Biochemist: What kind of surface does this small binder cover? The target is a CENP-V/GFA domain-containing protein from Agaricales, possibly just one domain of it.

Target sequence: MKSITALACIYHTIKGSPNPTHPHPSKSSPRHPMPHTGSCLCGLTAIELSTTEISQVLCHCVDCRRTSGSAFSGNILVPKKDVRITGPTKEYTSRALSGNMVTRVFCGTCGSAIAHRNEQLFGDTQVVLQTGNLEGFGNVPVGVEIFVKDRWASLPAVDGAVQVEGMLEF

Starting binder, a 69-residue minibinder: QFQKYISFLEMMIKAAEDPEFKSFLEEQLEEVKKGEKSPEKSYREIKKALPEKNYPGLSALMQLFRNYQ

Backbone model:
Amino acid sequence: MKSITALACIYHTIKGSPNPTHPHPSKSSPRHPMPHTGSCLCGLTAIELSTTEISQVLCHCVDCRRTSGSAFSGNILVPKKDVRITGPTKEYTSRALSGNMVTRVFCGTCGSAIAHRNEQLFGDTQVVLQTGNLEGFGNVPVGVEIFVKDRWASLPAVDGAVQVEGMLEF
Amino acid sequence: QFQKYISFLEMMIKAAEDPEFKSFLEEQLEEVKKGEKSPEKSYREIKKALPEKNYPGLSALMQLFRNYQ
């Protein structure tokens, strides 16, 4: 919905006065990531994600159900360098059934689950975002489901998604 | 690492439903195991060949593999 009427403002700047307050030429821009934004329930924790390749992973494990309050969590694994999280976050670290230490990030004001990291599985350069907080992710396909051994019996498999009984590992 | 790439390909092969694409992946696996093709070249060829509109799961596996350390 947001209008591009800012172009008219930029046009006036180029035409009448030397005021280079905005990027006018795009010829030497090093990159134009497709930003995704999101927030917690109360709005105080904000998320920006600049990756260009996105698909979701659903996790059906018990820990994800408990931390999301849902039958599963929605997840995307992305480089930390592509993510900016701001606001009043808090962390909780627990040992998963795999033995891995998982640190979960949530909004300290409203409790919304935001992200988690698992350095033993992904290293220290990756983070998982909880996709329920991200705008427009209803249009992002689910590519993988993990811990499908724990899926609730009444829920169907997502068509076209890879089904993994437990943890996804390479 | 070479072994992680082999495991990734085996997972792709197991997930592939289209017989022609599955055969393509099996050829990639053989070539990489024999040292005839590097994992990096194999990955690029699979990405180029992947029928992305029909296989969101295979595309997701490729993205996840790239992001794993």
């Amino acid at each position: 919905m947001k209008s591009i009427t800012a172009l008219a403002c930029i046009y006036h700047t180029i035409k009448g006065s030397p005021n280079p307050t905005h990027p006018h030429p795009s010829k030497s821009s090093p990159r134009h990531p497709m930003p995704h934004t999101g927030s917690c329930l109360c709005g105080l924790t904000a998320i920006e994600l600049s990756t260009t390749e996105i698909s979701q992973v659903l996790c059906h494990c018990v820990d994800c159900r408990r931390t999301s309050g849902s039958a599963f969590s929605g997840n995307i694994l992305v480089p930390k360098k592509d993510v900016r999280i701001t606001g009043p976050t808090k962390e909780y670290t627990s040992r998963a059934l795999s033995g891995n230490m998982v640190t979960r990030v949530f909004c300290g004001t409203c409790g919304s689950a935001i992200a988690h990291r698992n350095e033993q599985l992904f290293g220290d350069t990756q983070v998982v975002l909880q996709t329920g907080n991200l705008e427009g992710f209803g249009n992002v396909p689910v590519g993988v489901e993990i811990f499908v051994k724990d899926r609730w019996a009444s829920l169907p498999a997502v068509d076209g998604a890879v089904q993994v009984e437990g943890m996804l590992e390479f | 690492q070479f072994q992680k790439y082999i495991s990734f390909l085996e997972m792709m092969i197991k997930a592939a439903e289209d017989p022609e694409f599955k055969s393509f992946l099996e050829e990639q696996l053989e070539e990489v195991k024999k040292g005839e093709k590097s994992p990096e070249k194999s990955y690029r060829e699979i990405k180029k060949a992947l029928p992305e509109k029909n296989y969101p799961g295979l595309s997701a596996l490729m993205q996840l593999f790239r992001n794993y350390q």

Structural biologist: A largely hydrophobic patch. The target's strands supply V57, L77, V144 and V162, a helix supplies L121 and F122, and loops add E53, G143, G160 and, at the end of the chain, L168 and F170. The binder meets it mainly with helices 1 and 4. Every structure and binding outcome here is predicted by computation, not measured. Each variant is compared with the parent, meaning the best design so far.

Biochemist: What does G57T do, in the binder's helix 4?

Structural biologist: Predicted affinity falls sharply. The binder's G57 makes a backbone-to-backbone hydrogen bond with the target's G160, and with threonine there is no reliable placement of the binder at all. Glycine lets two backbones approach closely, so a branched side chain probably has too little room.

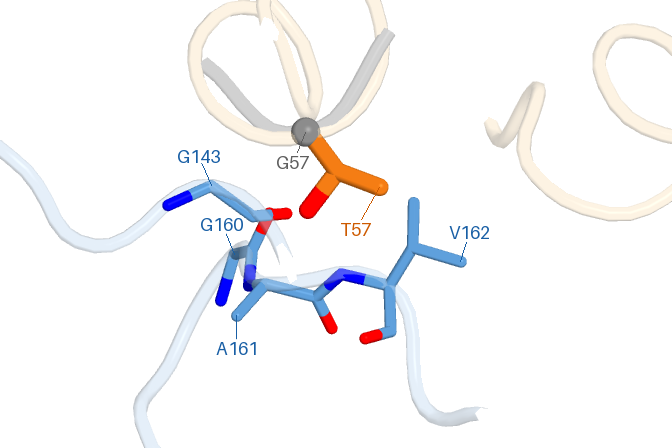
G57T is laid onto the parent's pose near the target's G143, G160, A161 and V162, with the old side chain gray, the new one orange and target residues blue. In every panel, a dashed line is a polar contact in that particular model; a bond that most other predictions lack is treated as absent in the text.

Biochemist: And M11K, in helix 1?

Structural biologist: That is expected to hurt badly. The binder's M11 rests against the target's L168 and F170, while the lysine variant finds no convincing binding arrangement. Lysine is similarly long and flexible, but its charged tip would be costly to bury among these nonpolar groups.

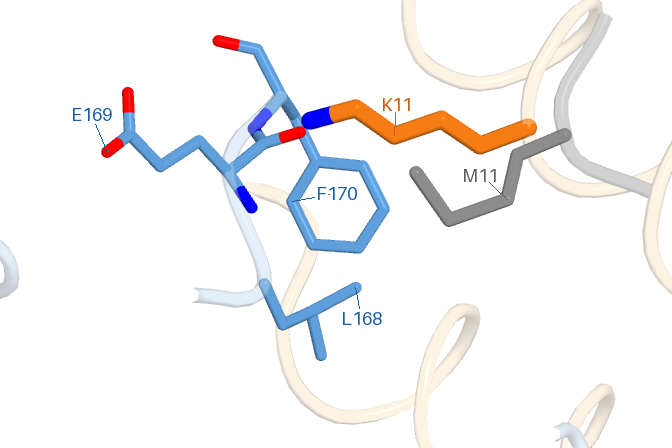
M11K is placed on the parent's pose beside the target's L168, E169 and F170.

Biochemist: How about F2Y, near the start of that helix?

Structural biologist: Predicted affinity holds level. Neither ring keeps contact with the target, so the added hydroxyl has no partner there. Elsewhere, the binder's Y68 picks up contact with the target's L168, to no evident benefit.

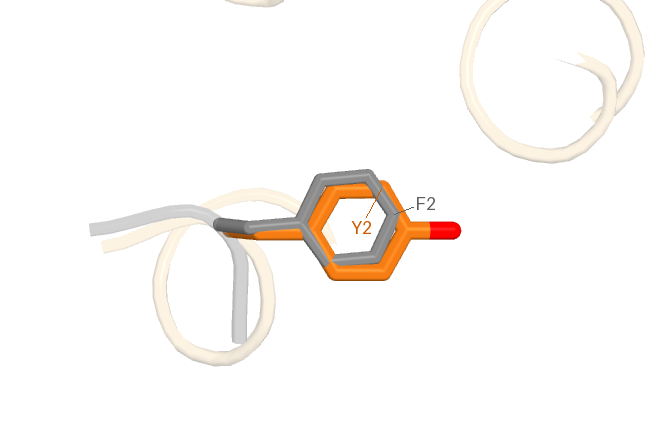
F2Y is shown with no target residue close enough to draw.

Biochemist: What happens with Y68W, at the end of helix 4?

Structural biologist: No real difference is expected. The binder's Y68 lies against the target's L77, L121, F122 and F170 and hydrogen-bonds to the backbone of L168. Tryptophan keeps that packing, extends it to L168 and E169, and bonds to the backbone of L121 instead. The pocket seems to accept a larger ring without rewarding it.

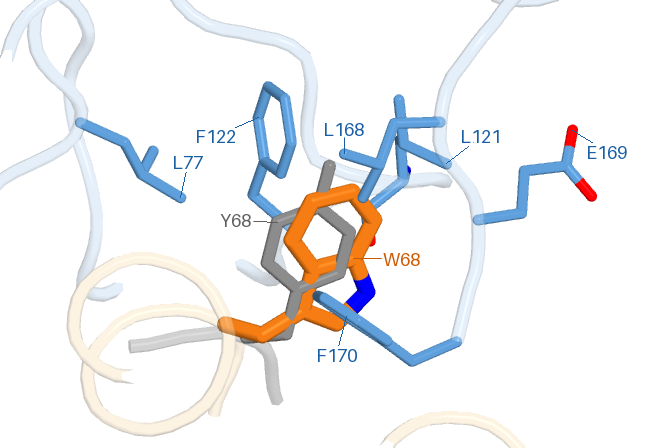
Y68W sits among the target's L77, L121, F122, L168, E169 and F170.

Biochemist: What of K47Y, in helix 3?

Structural biologist: It leaves predicted affinity about where it is. The lysine's salt bridge to the target's E53 becomes a hydrogen bond from tyrosine. The binder's N54 gains contact with the target's G160, and its Y68 with L168, while the backbone bond from G57 to G160 disappears. Either these shifts cancel or none matters much.

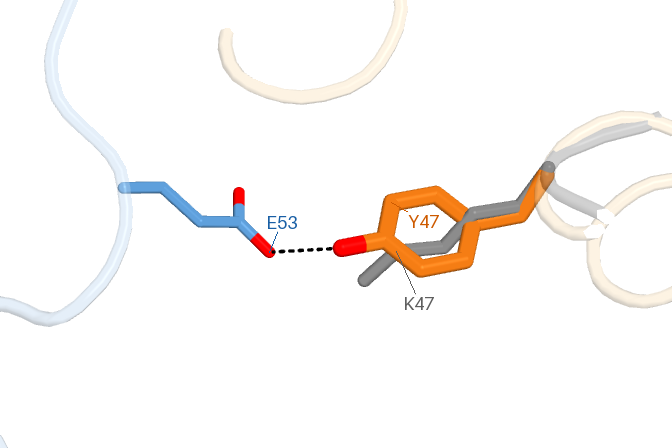
K47Y appears with the target's E53.

Biochemist: And P56L, early in helix 4?

Structural biologist: This is expected neither to help nor to hurt. Proline and leucine both lean on the target's P141, and the binder's Y68 again touches L168. Either nonpolar side chain apparently serves.

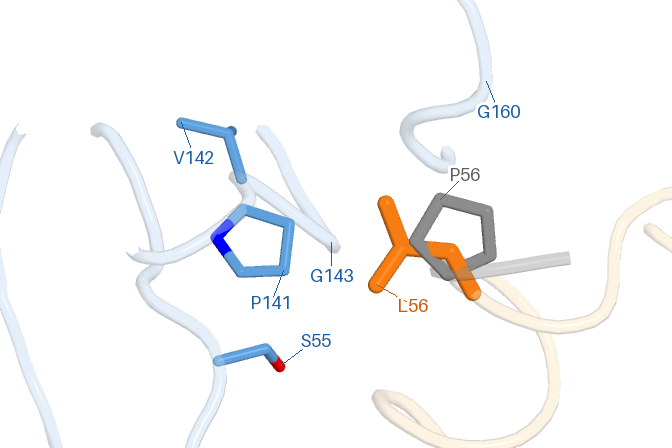
P56L is shown near the target's S55, P141, V142, G143 and G160.

Biochemist: Back in helix 3, what does K47R do?

Structural biologist: Predicted affinity is essentially unchanged. Arginine keeps the positive charge but forms no lasting contact with the target's E53, and the binder's G57 loses its bond to G160. That suggests neither the salt bridge nor that hydrogen bond is indispensable.

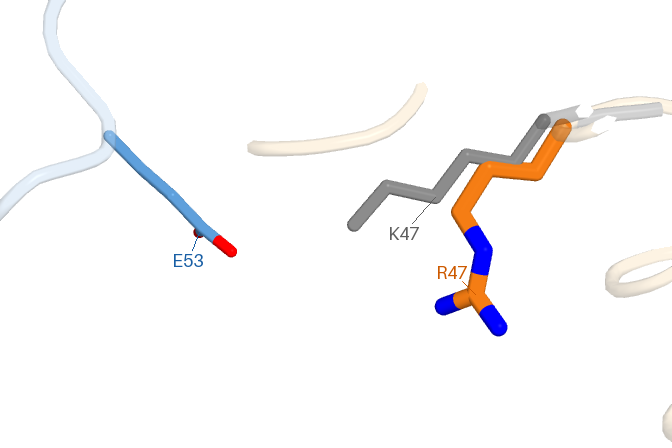
K47R is drawn alongside the target's E53.

Biochemist: What about L64V, within helix 4?

Structural biologist: Predicted affinity falls. The binder's L64 reaches the target's V57, L77, V144, L168 and F170, whereas valine reaches only L168 and F170. The binder's Y68 also loses L77, and its G57 loses the bond to G160. Valine is still hydrophobic, but is probably too short to fill the space down to the target's strands.

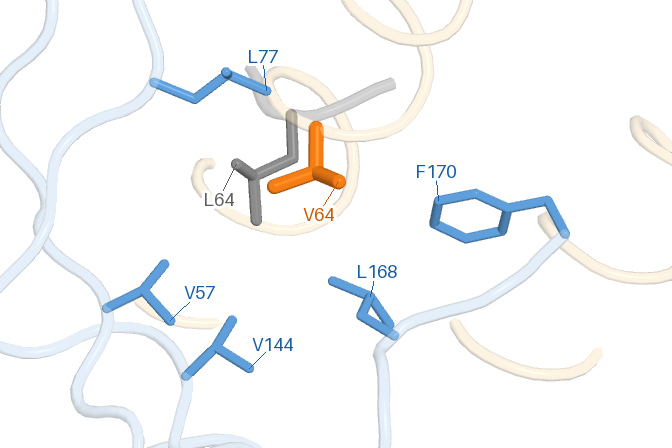
L64V is surrounded by the target's V57, L77, V144, L168 and F170.

Biochemist: And Q69Y, at the binder's C-terminus?

Structural biologist: It is expected to hurt. Glutamine only grazes the target's F122, G123 and T125, and tyrosine settles against nothing. The binder shifts, losing the G57 bond to G160 and, at the target's E53, both Q63's packing and R66's salt bridge. The local contacts don't explain why it moves.

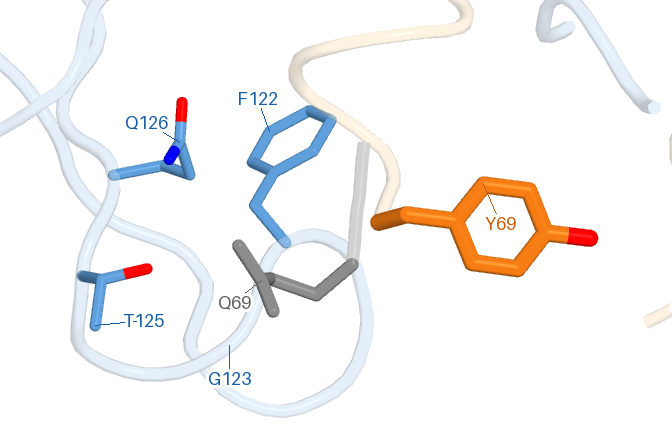
Q69Y is shown near the target's F122, G123, T125 and Q126.

Biochemist: How does F65I fare, in helix 4?

Structural biologist: Here predicted affinity falls. Isoleucine still touches the target's F170, as phenylalanine does, but the binder sits differently. Its P56 and A60 gain backbone hydrogen bonds to the target's S55, and A60 reaches V144. Meanwhile the binder's M11 loses F170, its N67 loses packing against L77, and the G57 bond goes. The flat ring may hold F170 in a way that a smaller, branched side chain cannot.

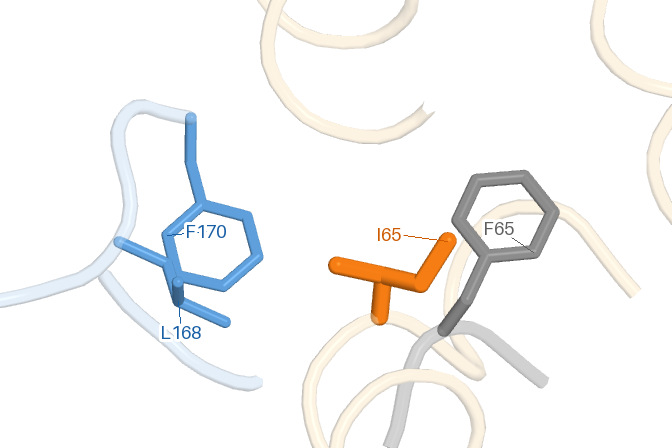
F65I appears beside the target's L168 and F170.

Biochemist: What does L64R do?

Structural biologist: It brings a steep fall in predicted affinity. Leucine's contacts across the target's V57, L77, V144, L168 and F170 give way to no dependable pose. Arginine would put a bulky charge in the middle of the hydrophobic patch. Taken with valine, this suggests the position needs both reach and nonpolar character.

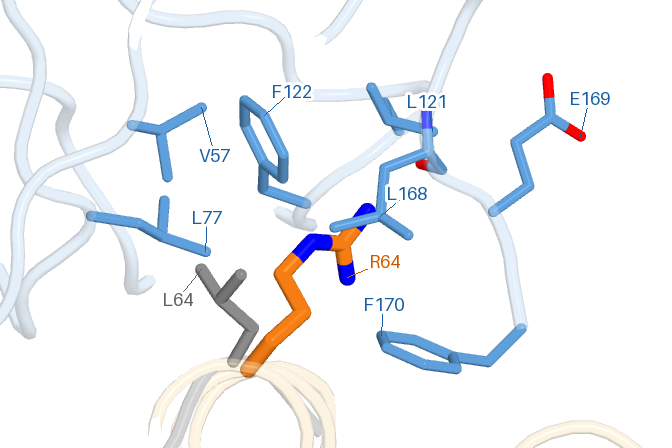
L64R is laid onto the parent's pose among the target's V57, L77, L121, F122, L168, E169 and F170.

Biochemist: And N67L, further along helix 4?

Structural biologist: Predicted affinity rises, and this variant becomes the parent. Asparagine touches the target's L77 and hydrogen-bonds to its backbone. Leucine gives up that bond but lies against L77, P79 and Q126, keeping its own backbone bond to Q126. The binder's Y68 gains L168, while Q63's packing and R66's salt bridge at the target's E53 are lost. Covering more nonpolar surface seems to outweigh the polar losses.

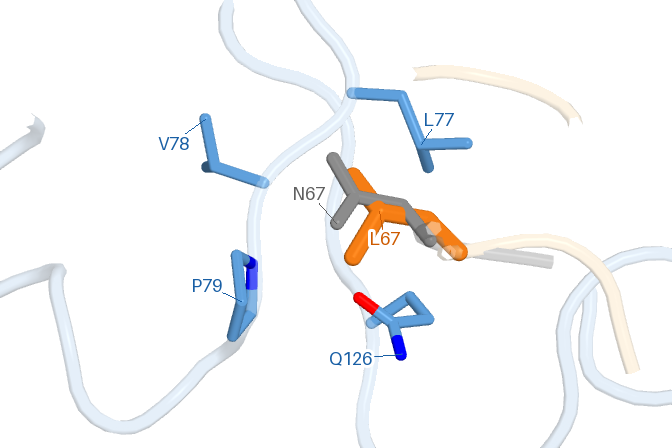
N67L is shown with the target's L77, V78, P79 and Q126.

Biochemist: On that parent, what about Y68D?

Structural biologist: Expect it to hurt a great deal. Tyrosine touches the target's L77, L121, F122, L168 and F170 and bonds to the L168 backbone, but aspartate keeps only F170. Being short and charged, it probably leaves the pocket unfilled and is hard to strip of water there.

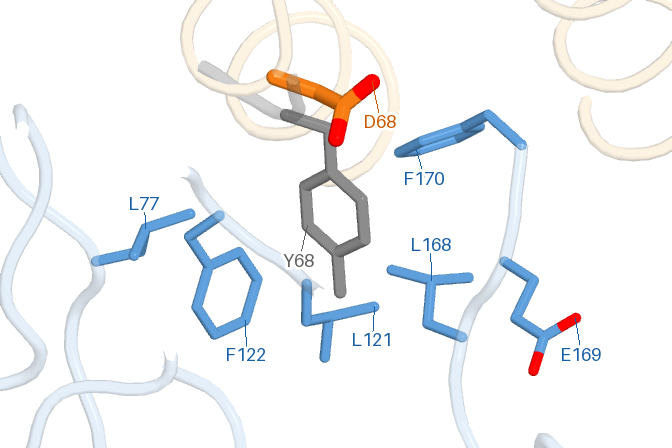
Y68D sits near the target's L77, L121, F122, L168, E169 and F170.

Biochemist: And M11Y, in helix 1?

Structural biologist: Predicted affinity hardly moves. Tyrosine retains methionine's contacts with the target's L168 and F170, adds V164 and hydrogen-bonds to the E169 backbone. The binder's Q63 gains a bond to the target's S55, but its L64 loses F170. Unlike lysine, an uncharged ring seems acceptable here, though the extra contacts bring no net gain.

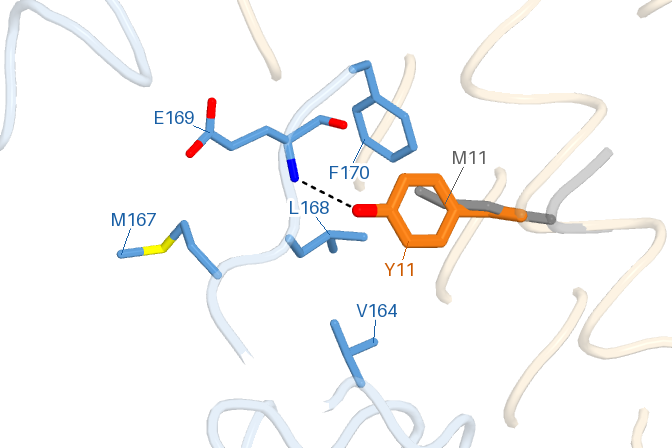
M11Y is drawn with the target's V164, M167, L168, E169 and F170.

Biochemist: What does E17K do, in a binder loop?

Structural biologist: No appreciable effect on affinity is predicted. Neither residue stays in touch with the target, which probably explains why reversing the charge is tolerated.

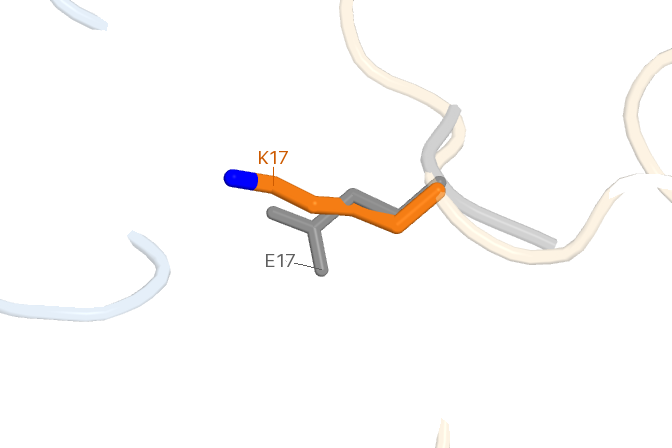
E17K is shown with no target residue within drawing distance.

Biochemist: How about G57R, in helix 4?

Structural biologist: That change is expected to hurt. In this parent the glycine merely brushes the target's G143, G160 and V162. Arginine lies against G160 and V162 and hydrogen-bonds to the G160 backbone, so the contacts alone don't explain the loss. Since threonine also hurts in the prediction, though in a different parent, I infer that the spot disfavors added bulk.

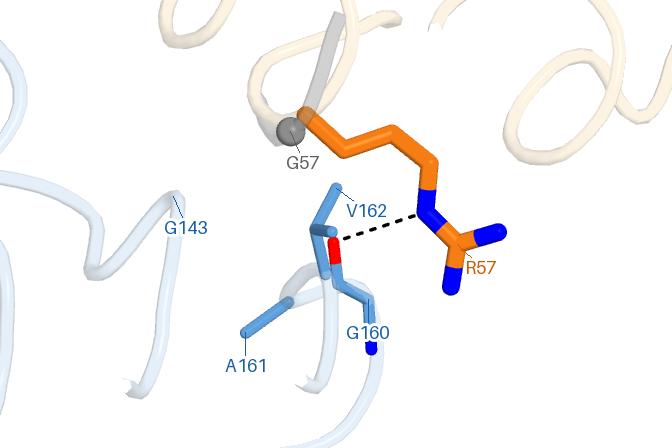
G57R appears near the target's G143, G160, A161 and V162.

Biochemist: And Y68M?

Structural biologist: It is expected to help, and the variant takes over as parent, keeping N67L. Methionine holds on to the target's L121, F122 and F170, but gives up tyrosine's contacts with L77 and L168, including the hydrogen bond. The binder's Q63 regains its packing against the target's E53. Fewer local contacts don't explain a gain, but a flexible nonpolar chain may fit more comfortably than either ring, while still supplying the hydrophobic bulk that aspartate lacks.

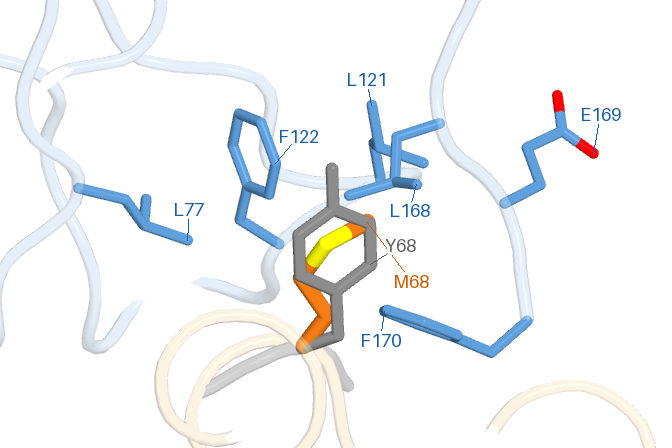
Y68M is shown among the target's L77, L121, F122, L168, E169 and F170.

Biochemist: What does M11Y do in this new parent?

Structural biologist: Once more, predicted affinity stays put. This time tyrosine simply matches methionine's contacts with the target's L168 and F170. The binder's L61 gains L168, and its K47 loses the salt bridge to E53. The two side chains look interchangeable here, and methionine stays.

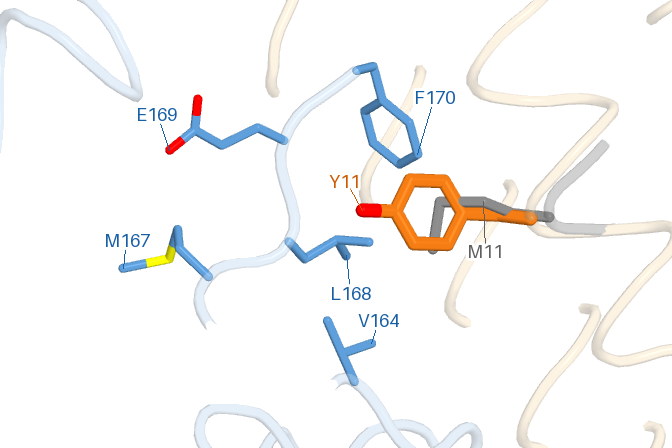
M11Y is seen beside the target's V164, M167, L168, E169 and F170.

Biochemist: Which design is best overall?

Structural biologist: The one carrying N67L and Y68M. Its predicted affinity is far above that of the starting binder, and its interface is modelled with confidence.

Final binder: QFQKYISFLEMMIKAAEDPEFKSFLEEQLEEVKKGEKSPEKSYREIKKALPEKNYPGLSALMQLFRLMQ

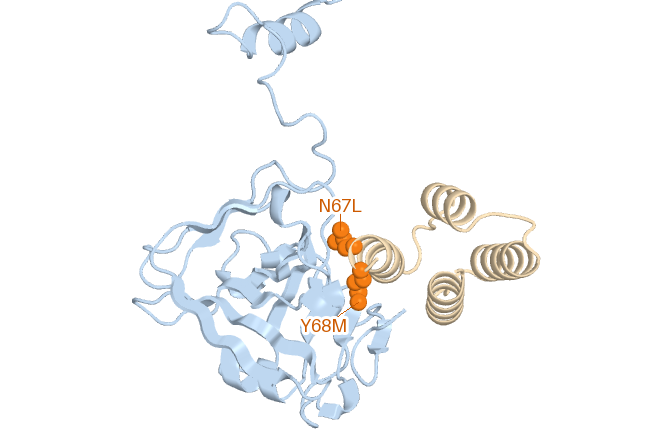
The whole final complex is shown with the target pale blue, the binder pale orange and the side chains that differ from the start as orange spheres.

Biochemist: So what does this target want from a binder?

Structural biologist: The predictions favor well-fitted hydrophobic side chains along helix 4, with helix 1 helping to enclose the target's F170. On the binder, they favor leucine at 64 to reach the target's V57, L77 and V144, and phenylalanine at 65 against F170. They favor leucine at 67 over L77 and P79, and methionine at 68 against L121, F122 and F170. Position 11 takes methionine or tyrosine beside L168 and F170, while 57 does best as glycine. Positions 2, 17, 47 and 56 tolerate the changes tried, and salt bridges to the target's E53 look dispensable.

The predictions argue against charge at binder positions 11, 64 and 68, smaller branched residues at 64 and 65, bulk at 57, and tyrosine at 69. Shape and nonpolar fit appear to matter more than extra contacts or hydrogen bonds.